The target is a MOSC domain-containing protein from Actinomycetota.

Target sequence: MAYLLKIWTKSGRKNHMDSHESIESITGKGLAGCVGGKSKNRQITVLSLKAWSEAQEEIGQQLGPVNRRANFLVDDIDLANSKGKILLVGDLKIEITGETKPCAQMDKLHQGLREALKPHWRGGVTGKILNSCCVTVGDQVNIFD

Starting minibinder sequence: QRLSPDEERIATYYRMIIINRRRARETSNRSLRRFYYAVIQEFLERMLEKLEEAASSSDEDDN

Predicted complex (target, then binder):
Amino acid sequence: MAYLLKIWTKSGRKNHMDSHESIESITGKGLAGCVGGKSKNRQITVLSLKAWSEAQEEIGQQLGPVNRRANFLVDDIDLANSKGKILLVGDLKIEITGETKPCAQMDKLHQGLREALKPHWRGGVTGKILNSCCVTVGDQVNIFD
Amino acid sequence: QRLSPDEERIATYYRMIIINRRRARETSNRSLRRFYYAVIQEFLERMLEKLEEAASSSDEDDN
Repeated sequence: MAYLLKIWTKSGRKNHMDSHESIESITGKGLAGCVGGKSKNRQITVLSLKAWSEAQEEIGQQLGPVNRRANFLVDDIDLANSKGKILLVGDLKIEITGETKPCAQMDKLHQGLREALKPHWRGGVTGKILNSCCVTVGDQVNIFD
Repeated sequence: QRLSPDEERIATYYRMIIINRRRARETSNRSLRRFYYAVIQEFLERMLEKLEEAASSSDEDDN
């Protein structure tokens, strides 16, 4: 039911998000070629399209989910309160380490967006990359204990 | 019937188009509906690209 809809990485060039059809993961580090954080607990971020869209509806906006700057966009999966669970994306195993807490930068996009992203982990989840493999847009997504 | 990796990918893109079209029709959220149609367009482009690649390979066999 749930599928990988988008793969995004920060290229480092003017803070643009690059879109990919497929990408390789690197155990313990993140996605190949991703610029940015090296935290062991935030090697990847995952956003739910439904959760993002609920926040947009509450503030009367239609901002695209690319503005969250997450790595993976998924749909039809509940990411709330999922710390410690395994998110399987194709063959990729991600240990969910917590919510991606929204910060003041969201309010710079639109006043009230930060607060709209707080309920039910609408801002997405952080995770650890548990194995090296290739993932492709359209891969099935599952969540396990 | 066994599908090749490219045929399986084409089938996946087709299924994604069907699923996202259904979701687009079911939602009352205008922003979400617009995003589903954008996703459909992207999968359609990827599916067509794979079909064109398959046709080029088949042309080599036909002659």

All structures and outcomes here are computed predictions, not measurements, and real binding may differ.

## Round 1: I19V

The substitution I19V shortens a side chain in the binder's first helix, and predicted affinity is essentially unchanged. Ile19 rests against the target's Tyr3, and valine, one carbon smaller, still reaches it. Elsewhere the binder's Phe43 loses touch with target Gly138, at no evident cost. The starting sequence remains the working design.

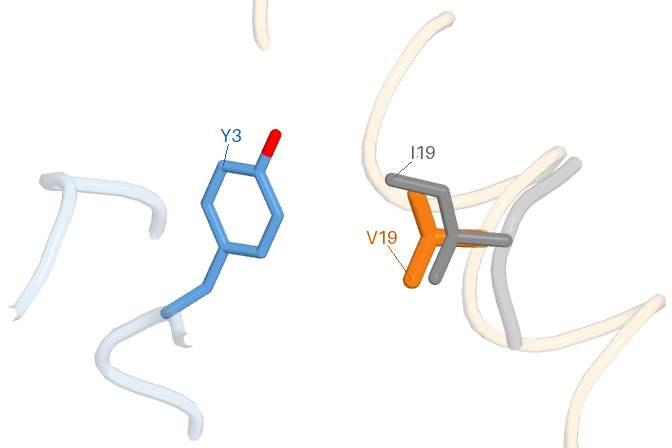
I19V beside target Tyr3, with the old side chain in gray, the new one in orange and the target's residues in blue. Throughout, dashed lines are the polar contacts of just the one model drawn; the text goes by what most predictions agree on, which may be fewer bonds.

## Round 2: R15K

R15K exchanges one basic residue for another in the first helix, and the calculation has no real preference between them. Arg15 only grazes target Tyr3, and lysine makes no lasting contact, so there seems little here to lose. The binder's Arg9 gains a salt bridge to target Glu21, among other small shifts, but the working design stays as it is.

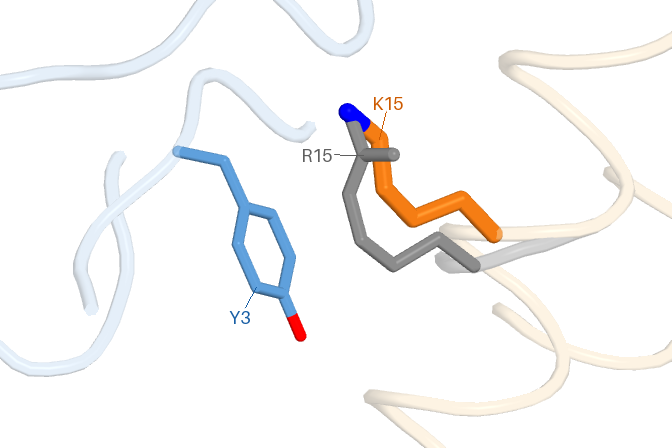
R15K, shown with the target's Tyr3.

## Round 3: E42N

In the second helix, E42N is expected to reduce affinity. Glu42 forms a salt bridge with the target's Lys6, and with asparagine in its place the binder can no longer be positioned reliably. Asparagine is both neutral and shorter, so the loss could reflect charge, reach or both. Glu42 is kept.

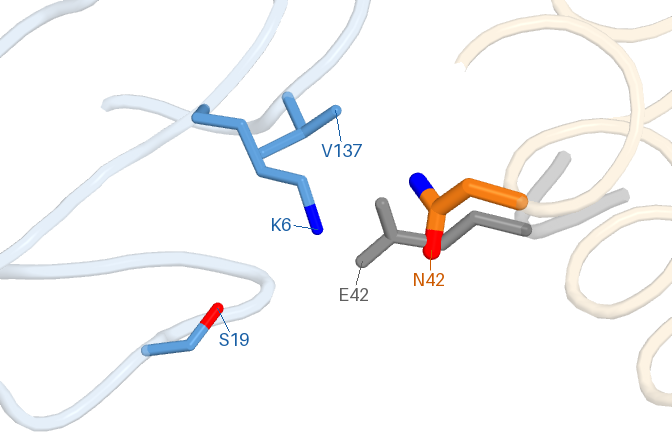
E42N with target residues Lys6, Ser19 and Val137.

## Round 4: L32F

L32F puts an aromatic ring near the start of the second helix, and the variant comes out behind in the prediction. Leu32 lies against the target's Leu49 and Ser53. The variant has no dependable bound structure to inspect, but a rigid ring may be too bulky for a spot that accommodates leucine. The substitution is dropped.

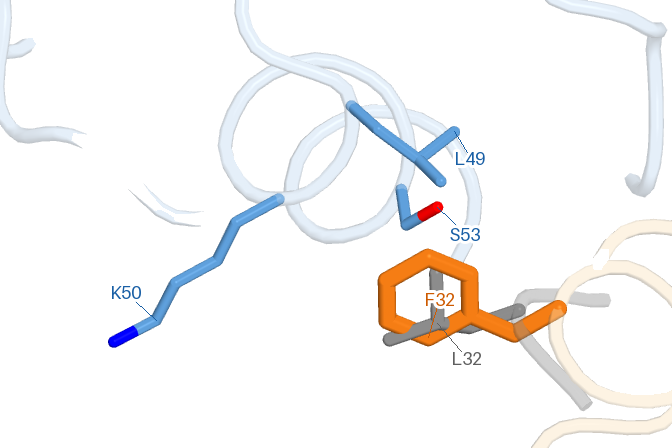
L32F next to the target's Leu49, Lys50 and Ser53.

## Round 5: F35R and Y36I

With F35R and Y36I together in the second helix, the modelled interaction gets much weaker. Phe35 contacts the target's Lys6, Leu49, Pro65 and Leu73, while Tyr36 touches target Leu49 and hydrogen-bonds to Asp75. Arginine would bring a charge onto a largely nonpolar patch, and isoleucine has no hydroxyl to offer the aspartate. The variant's placement is uncertain, and the blame cannot be divided between the substitutions. Neither is retained.

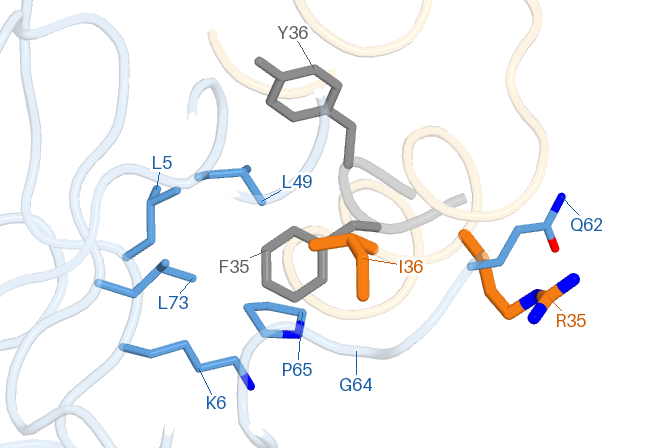
F35R and Y36I, with the variant laid onto the earlier design's pose, among target residues including Lys6, Leu49, Pro65 and Leu73.

## Round 6: R23Q and F43V

The pairing of R23Q in the first helix with F43V in the second is disfavored by the calculation. Arg23 forms salt bridges with the target's Asp75 and Asp76 and hydrogen-bonds to the backbone of its Met1. Phe43 covers target Val137 and Gly138. Glutamine gives up the charge and valine much of the nonpolar surface, and either change might explain why no clear binding mode emerges. The working design is unaltered.

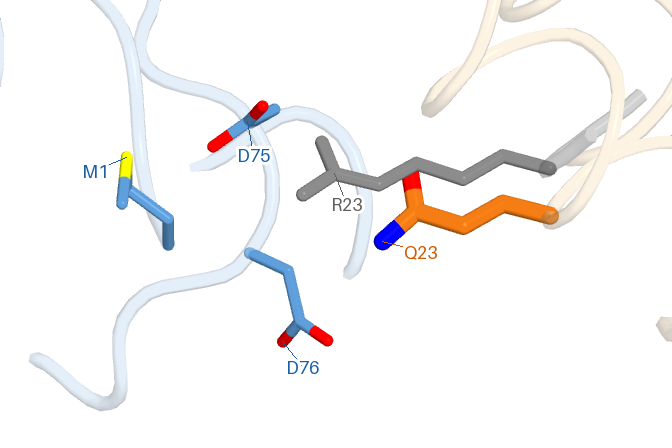
R23Q with Met1, Asp75 and Asp76 of the target.

## Round 7: R9M

Carrying R9M in its first helix, the binder is predicted to bind far more tightly. Arg9 has no stable partner in the working design, whereas methionine settles against the target's Glu21 and Thr136. A flexible, uncharged side chain plausibly suits the carbon-bearing parts of these polar residues.

The far end of the interface also adjusts. The backbone of binder Arg30 gains a hydrogen bond to target Glu57, binder Ser31 moves from target Gln62 to Ser53, and binder Leu32 reaches target Lys50. Meanwhile the binder's Thr12 and Phe35 let go of target Gly138 and Lys6, respectively. Some of the gain may therefore come from how the whole binder sits. The R9M variant becomes the working design.

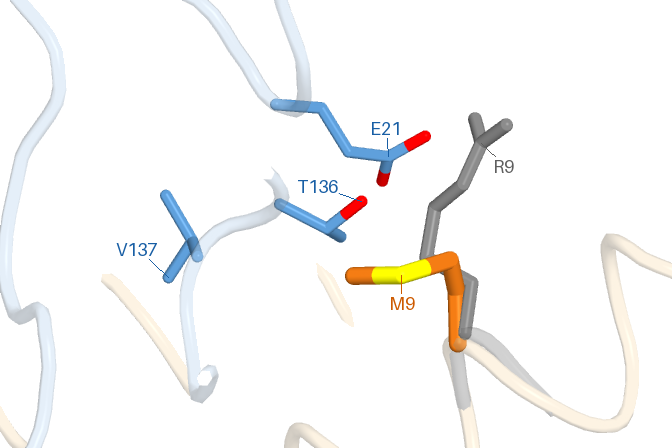
R9M, with the old binder laid onto the new pose, beside target Glu21, Thr136 and Val137.

## Round 8: L32F

L32F, now made alongside Met9, is expected to reduce affinity sharply. Leu32 at this stage nestles among the target's Leu49, Lys50 and Ser53, and phenylalanine again leaves the complex poorly defined. Seeing the same direction in both backgrounds strengthens the inference that this stretch of target helix suits leucine's size and shape better than a ring. Leu32 stays.

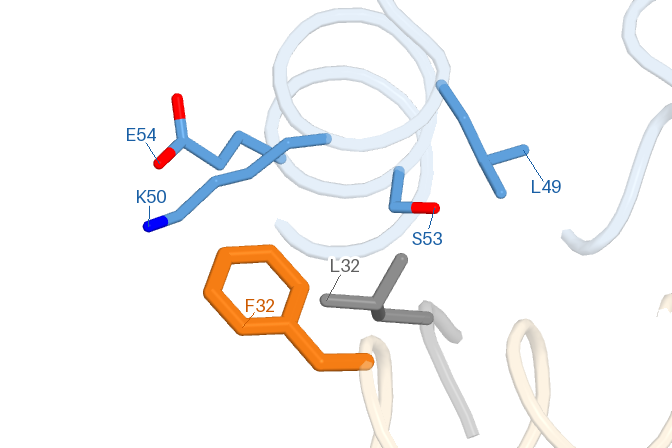
L32F with the target's Leu49, Lys50, Ser53 and Glu54.

## Round 9: F35K

The calculation strongly disfavors F35K in the second helix. In the working design, Phe35 occupies a broad site lined by the target's Leu49, Trp52, Ser53 and Gln56 and the run from Gln62 to Pro65. With lysine, no trustworthy docking is found. A slender, charged chain probably cannot replace the ring's wide nonpolar face, and this time the loss traces to position 35 alone. Phenylalanine is retained.

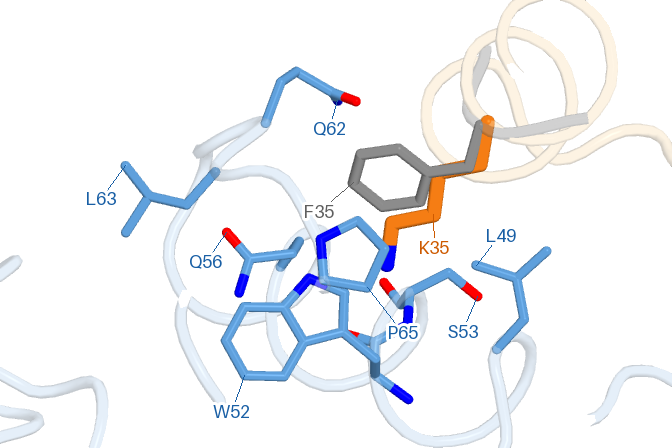
F35K, with the variant laid onto the earlier design's pose, among target residues including Leu49, Trp52, Leu63 and Pro65.

## Round 10: F43G

F43G removes a side chain from the second helix, and the design falls far behind in the prediction. Phe43 lies over the target's Leu5 and Val137, and without it the binder's position is unresolved. Glycine would leave these nonpolar residues uncovered and also tends to destabilize helices, so both interface and fold may suffer. The substitution is discarded.

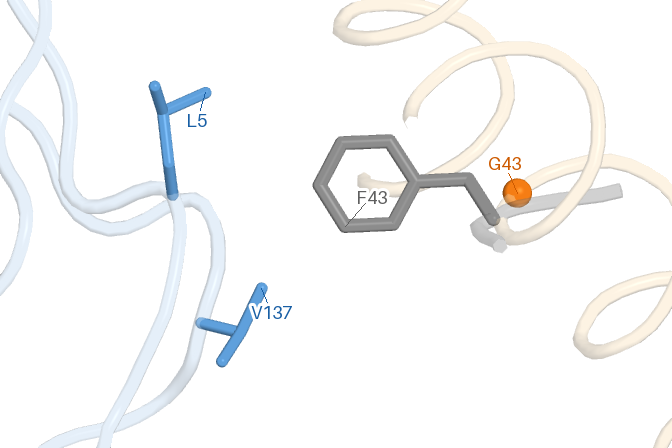
F43G beside target Leu5 and Val137.

## Round 11: R23D and F35L

A variant with both R23D and F35L is predicted to bind much more weakly. Arg23 holds the target's Met1 backbone and pairs with its Asp75, so aspartate would set like charges near each other. Leucine keeps position 35 nonpolar but would fill less of the site around target Trp52 and Pro65. Both explanations are tentative, since the substitutions come together and yield no reliable complex. Neither goes forward.

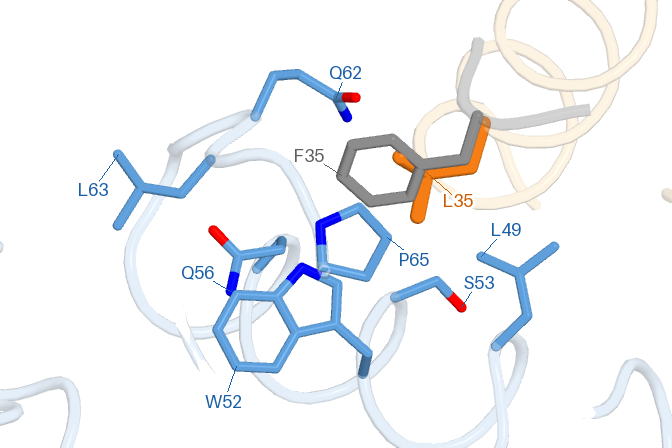
F35L with target residues including Leu49, Trp52, Gln62 and Pro65.

## Round 12: M16V

The modelled interaction gets weaker with M16V in the first helix. Met16 spans the target's Tyr3 and Gly138, while valine reaches only Tyr3. The binder also loses the contact of Met9 with target Glu21 and the backbone hydrogen bond from Arg30 to target Glu57. New contacts, including binder Thr12 with target Gly138 and binder Val39 with target Leu5, apparently do not compensate. Methionine's length seems useful here, and it is kept.

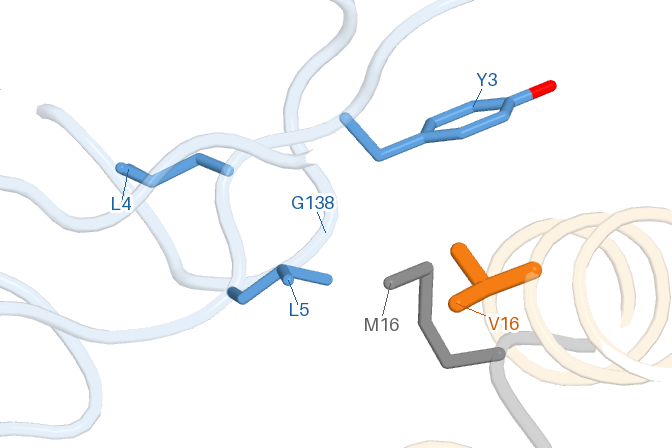
M16V with the target's Tyr3, Leu4, Leu5 and Gly138.

## Round 13: R23Y and N29H

R23Y, combined with N29H in the loop between the helices, is expected to reduce affinity greatly. Tyrosine cannot reproduce the salt bridge from Arg23 to target Asp75, and histidine may fit less well where Asn29 meets target Glu57. The resulting structure is too uncertain to check either idea. Every variant lacking Arg23 has fared worse, though always with a second substitution present. Both original residues remain.

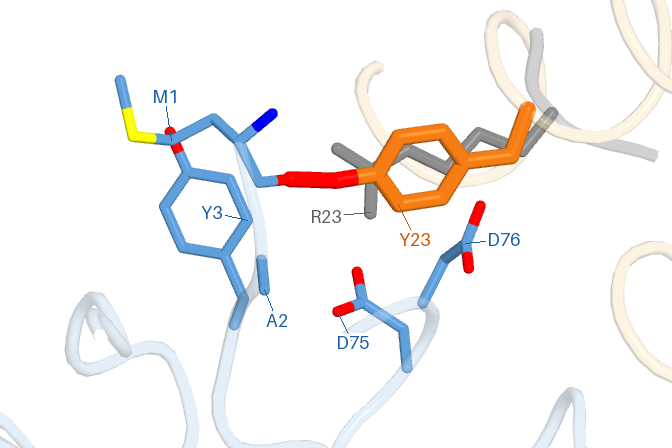
R23Y near target Met1, Ala2, Tyr3, Asp75 and Asp76.

## Round 14: S31V

At the start of the second helix, S31V is favored by the calculation. Ser31 touches only the target's Ser53, whereas valine also meets its Gln56, Glu57 and Gln62. These long polar side chains have methylene stems, which probably give valine's methyl groups a suitable surface. The hydrogen bond to target Glu57 passes from the binder's Arg30 backbone to its Asn29, and binder Phe35 gives up target Ser53 and Gln56. Val31 joins Met9 in the working design.

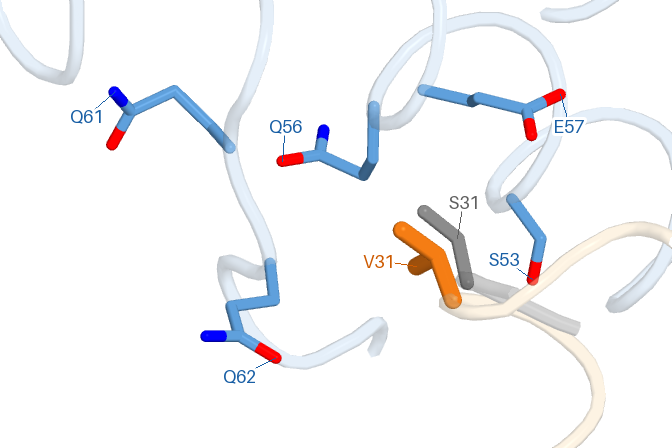
S31V among the target's Ser53, Gln56, Glu57, Gln61 and Gln62.

## Round 15: E42Q

With E42Q, the binder is predicted to bind more weakly. Glutamine still reaches the target's Lys6, but a neutral hydrogen bond replaces the salt bridge. There are also small shifts around the binder's Asn29 and Phe35. Because glutamine is nearly the size of glutamate, this result and the earlier one with asparagine together suggest that the negative charge matters. The working design keeps Glu42.

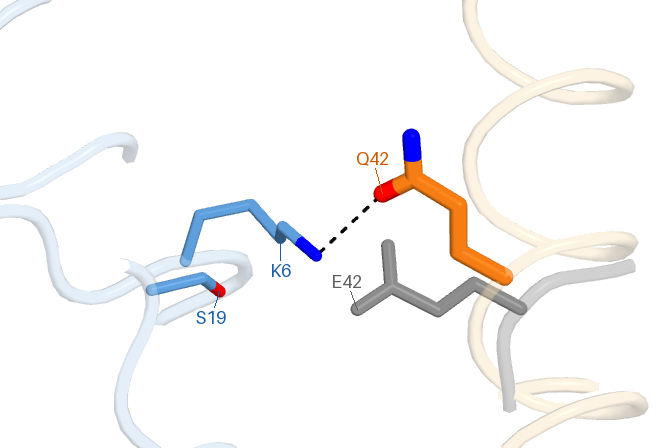
E42Q beside Lys6 and Ser19 of the target.

## Round 16: I19H

I19H brings a polar ring into the first helix and comes out about level in the prediction. Histidine preserves the contact with target Tyr3 and adds a hydrogen bond to Asp75, while the binder's Arg23 switches its salt bridge from target Asp75 to Asp76. The new bond may simply trade one partner of Asp75 for another, with little net benefit. Ile19 stays in place.

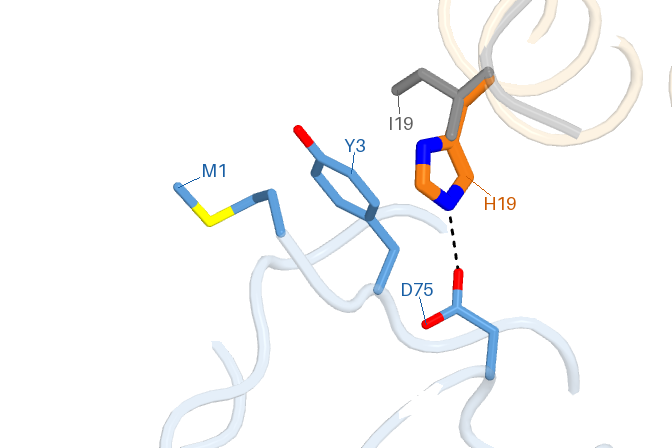
I19H with target Met1, Tyr3 and Asp75.

## Round 17: F43Y and K50H

F43Y and K50H, both in the binder's second helix, are together expected to enhance affinity. Tyr43 keeps the ring against target Val137 and hydrogen-bonds to the backbone of Leu5, a target residue that phenylalanine only leans on. His50 replaces the binder lysine's salt bridge to target Glu21 with a hydrogen bond and close packing. In addition, binder Tyr13 settles against Glu21, and binder Arg23 gains a salt bridge to target Asp76. A hydroxyl that satisfies a backbone group is a plausible source of the gain, but neither substitution is tested alone. Both enter the working design.

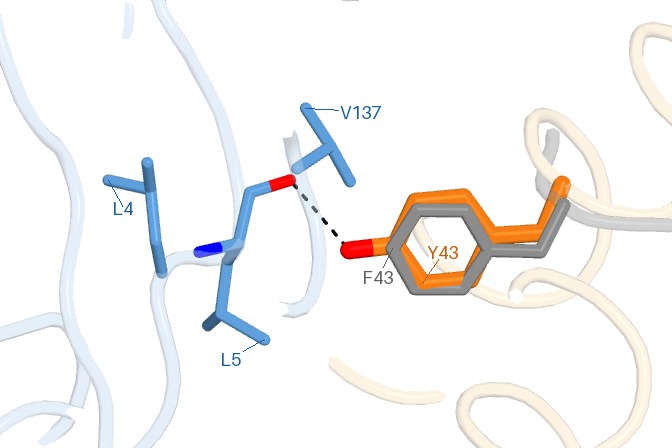
F43Y with the target's Leu4, Leu5 and Val137.

## The resulting design

The best design overall carries R9M, S31V, F43Y and K50H. It has a confidently modelled interface and is predicted to bind far more tightly than the starting sequence.

Final sequence: QRLSPDEEMIATYYRMIIINRRRARETSNRVLRRFYYAVIQEYLERMLEHLEEAASSSDEDDN

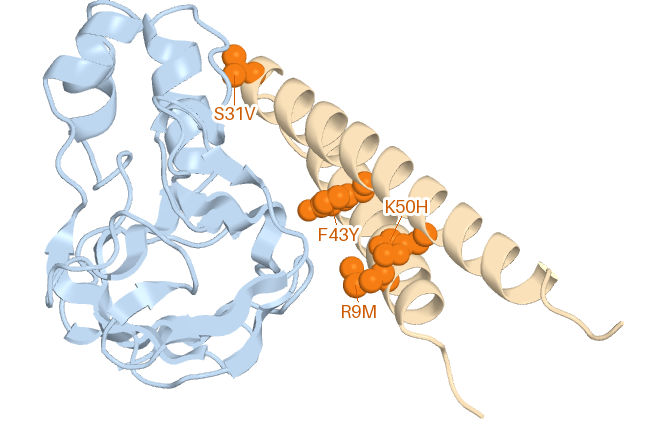
The whole final complex, with the target in pale blue, the binder in pale orange and the side chains that differ from the start as orange spheres.

## What this target wants from a binder

The predictions favor a nonpolar cluster early in the binder's second helix: phenylalanine at 35 against target Leu49, Trp52 and Pro65, leucine at 32, and valine at 31 against target Gln56, Glu57 and Gln62. On the first helix they favor methionine at 9, facing target Glu21 and Thr136, and at 16, spanning target Tyr3 and Gly138. Position 43 appears to need a ring over target Val137, with tyrosine favored when histidine accompanies it at binder position 50.

Around these contacts, the calculation prefers complementary charges: glutamate at 42 for target Lys6 and, on evidence from paired substitutions only, arginine at 23 for target Asp75 and Asp76. Binder position 19 accepts valine or histidine, and 15 accepts lysine, with little predicted effect. The single changes to avoid, as modelled, are phenylalanine at 32, lysine at 35, glycine at 43, the shorter valine at 16 and a neutral amide at 42.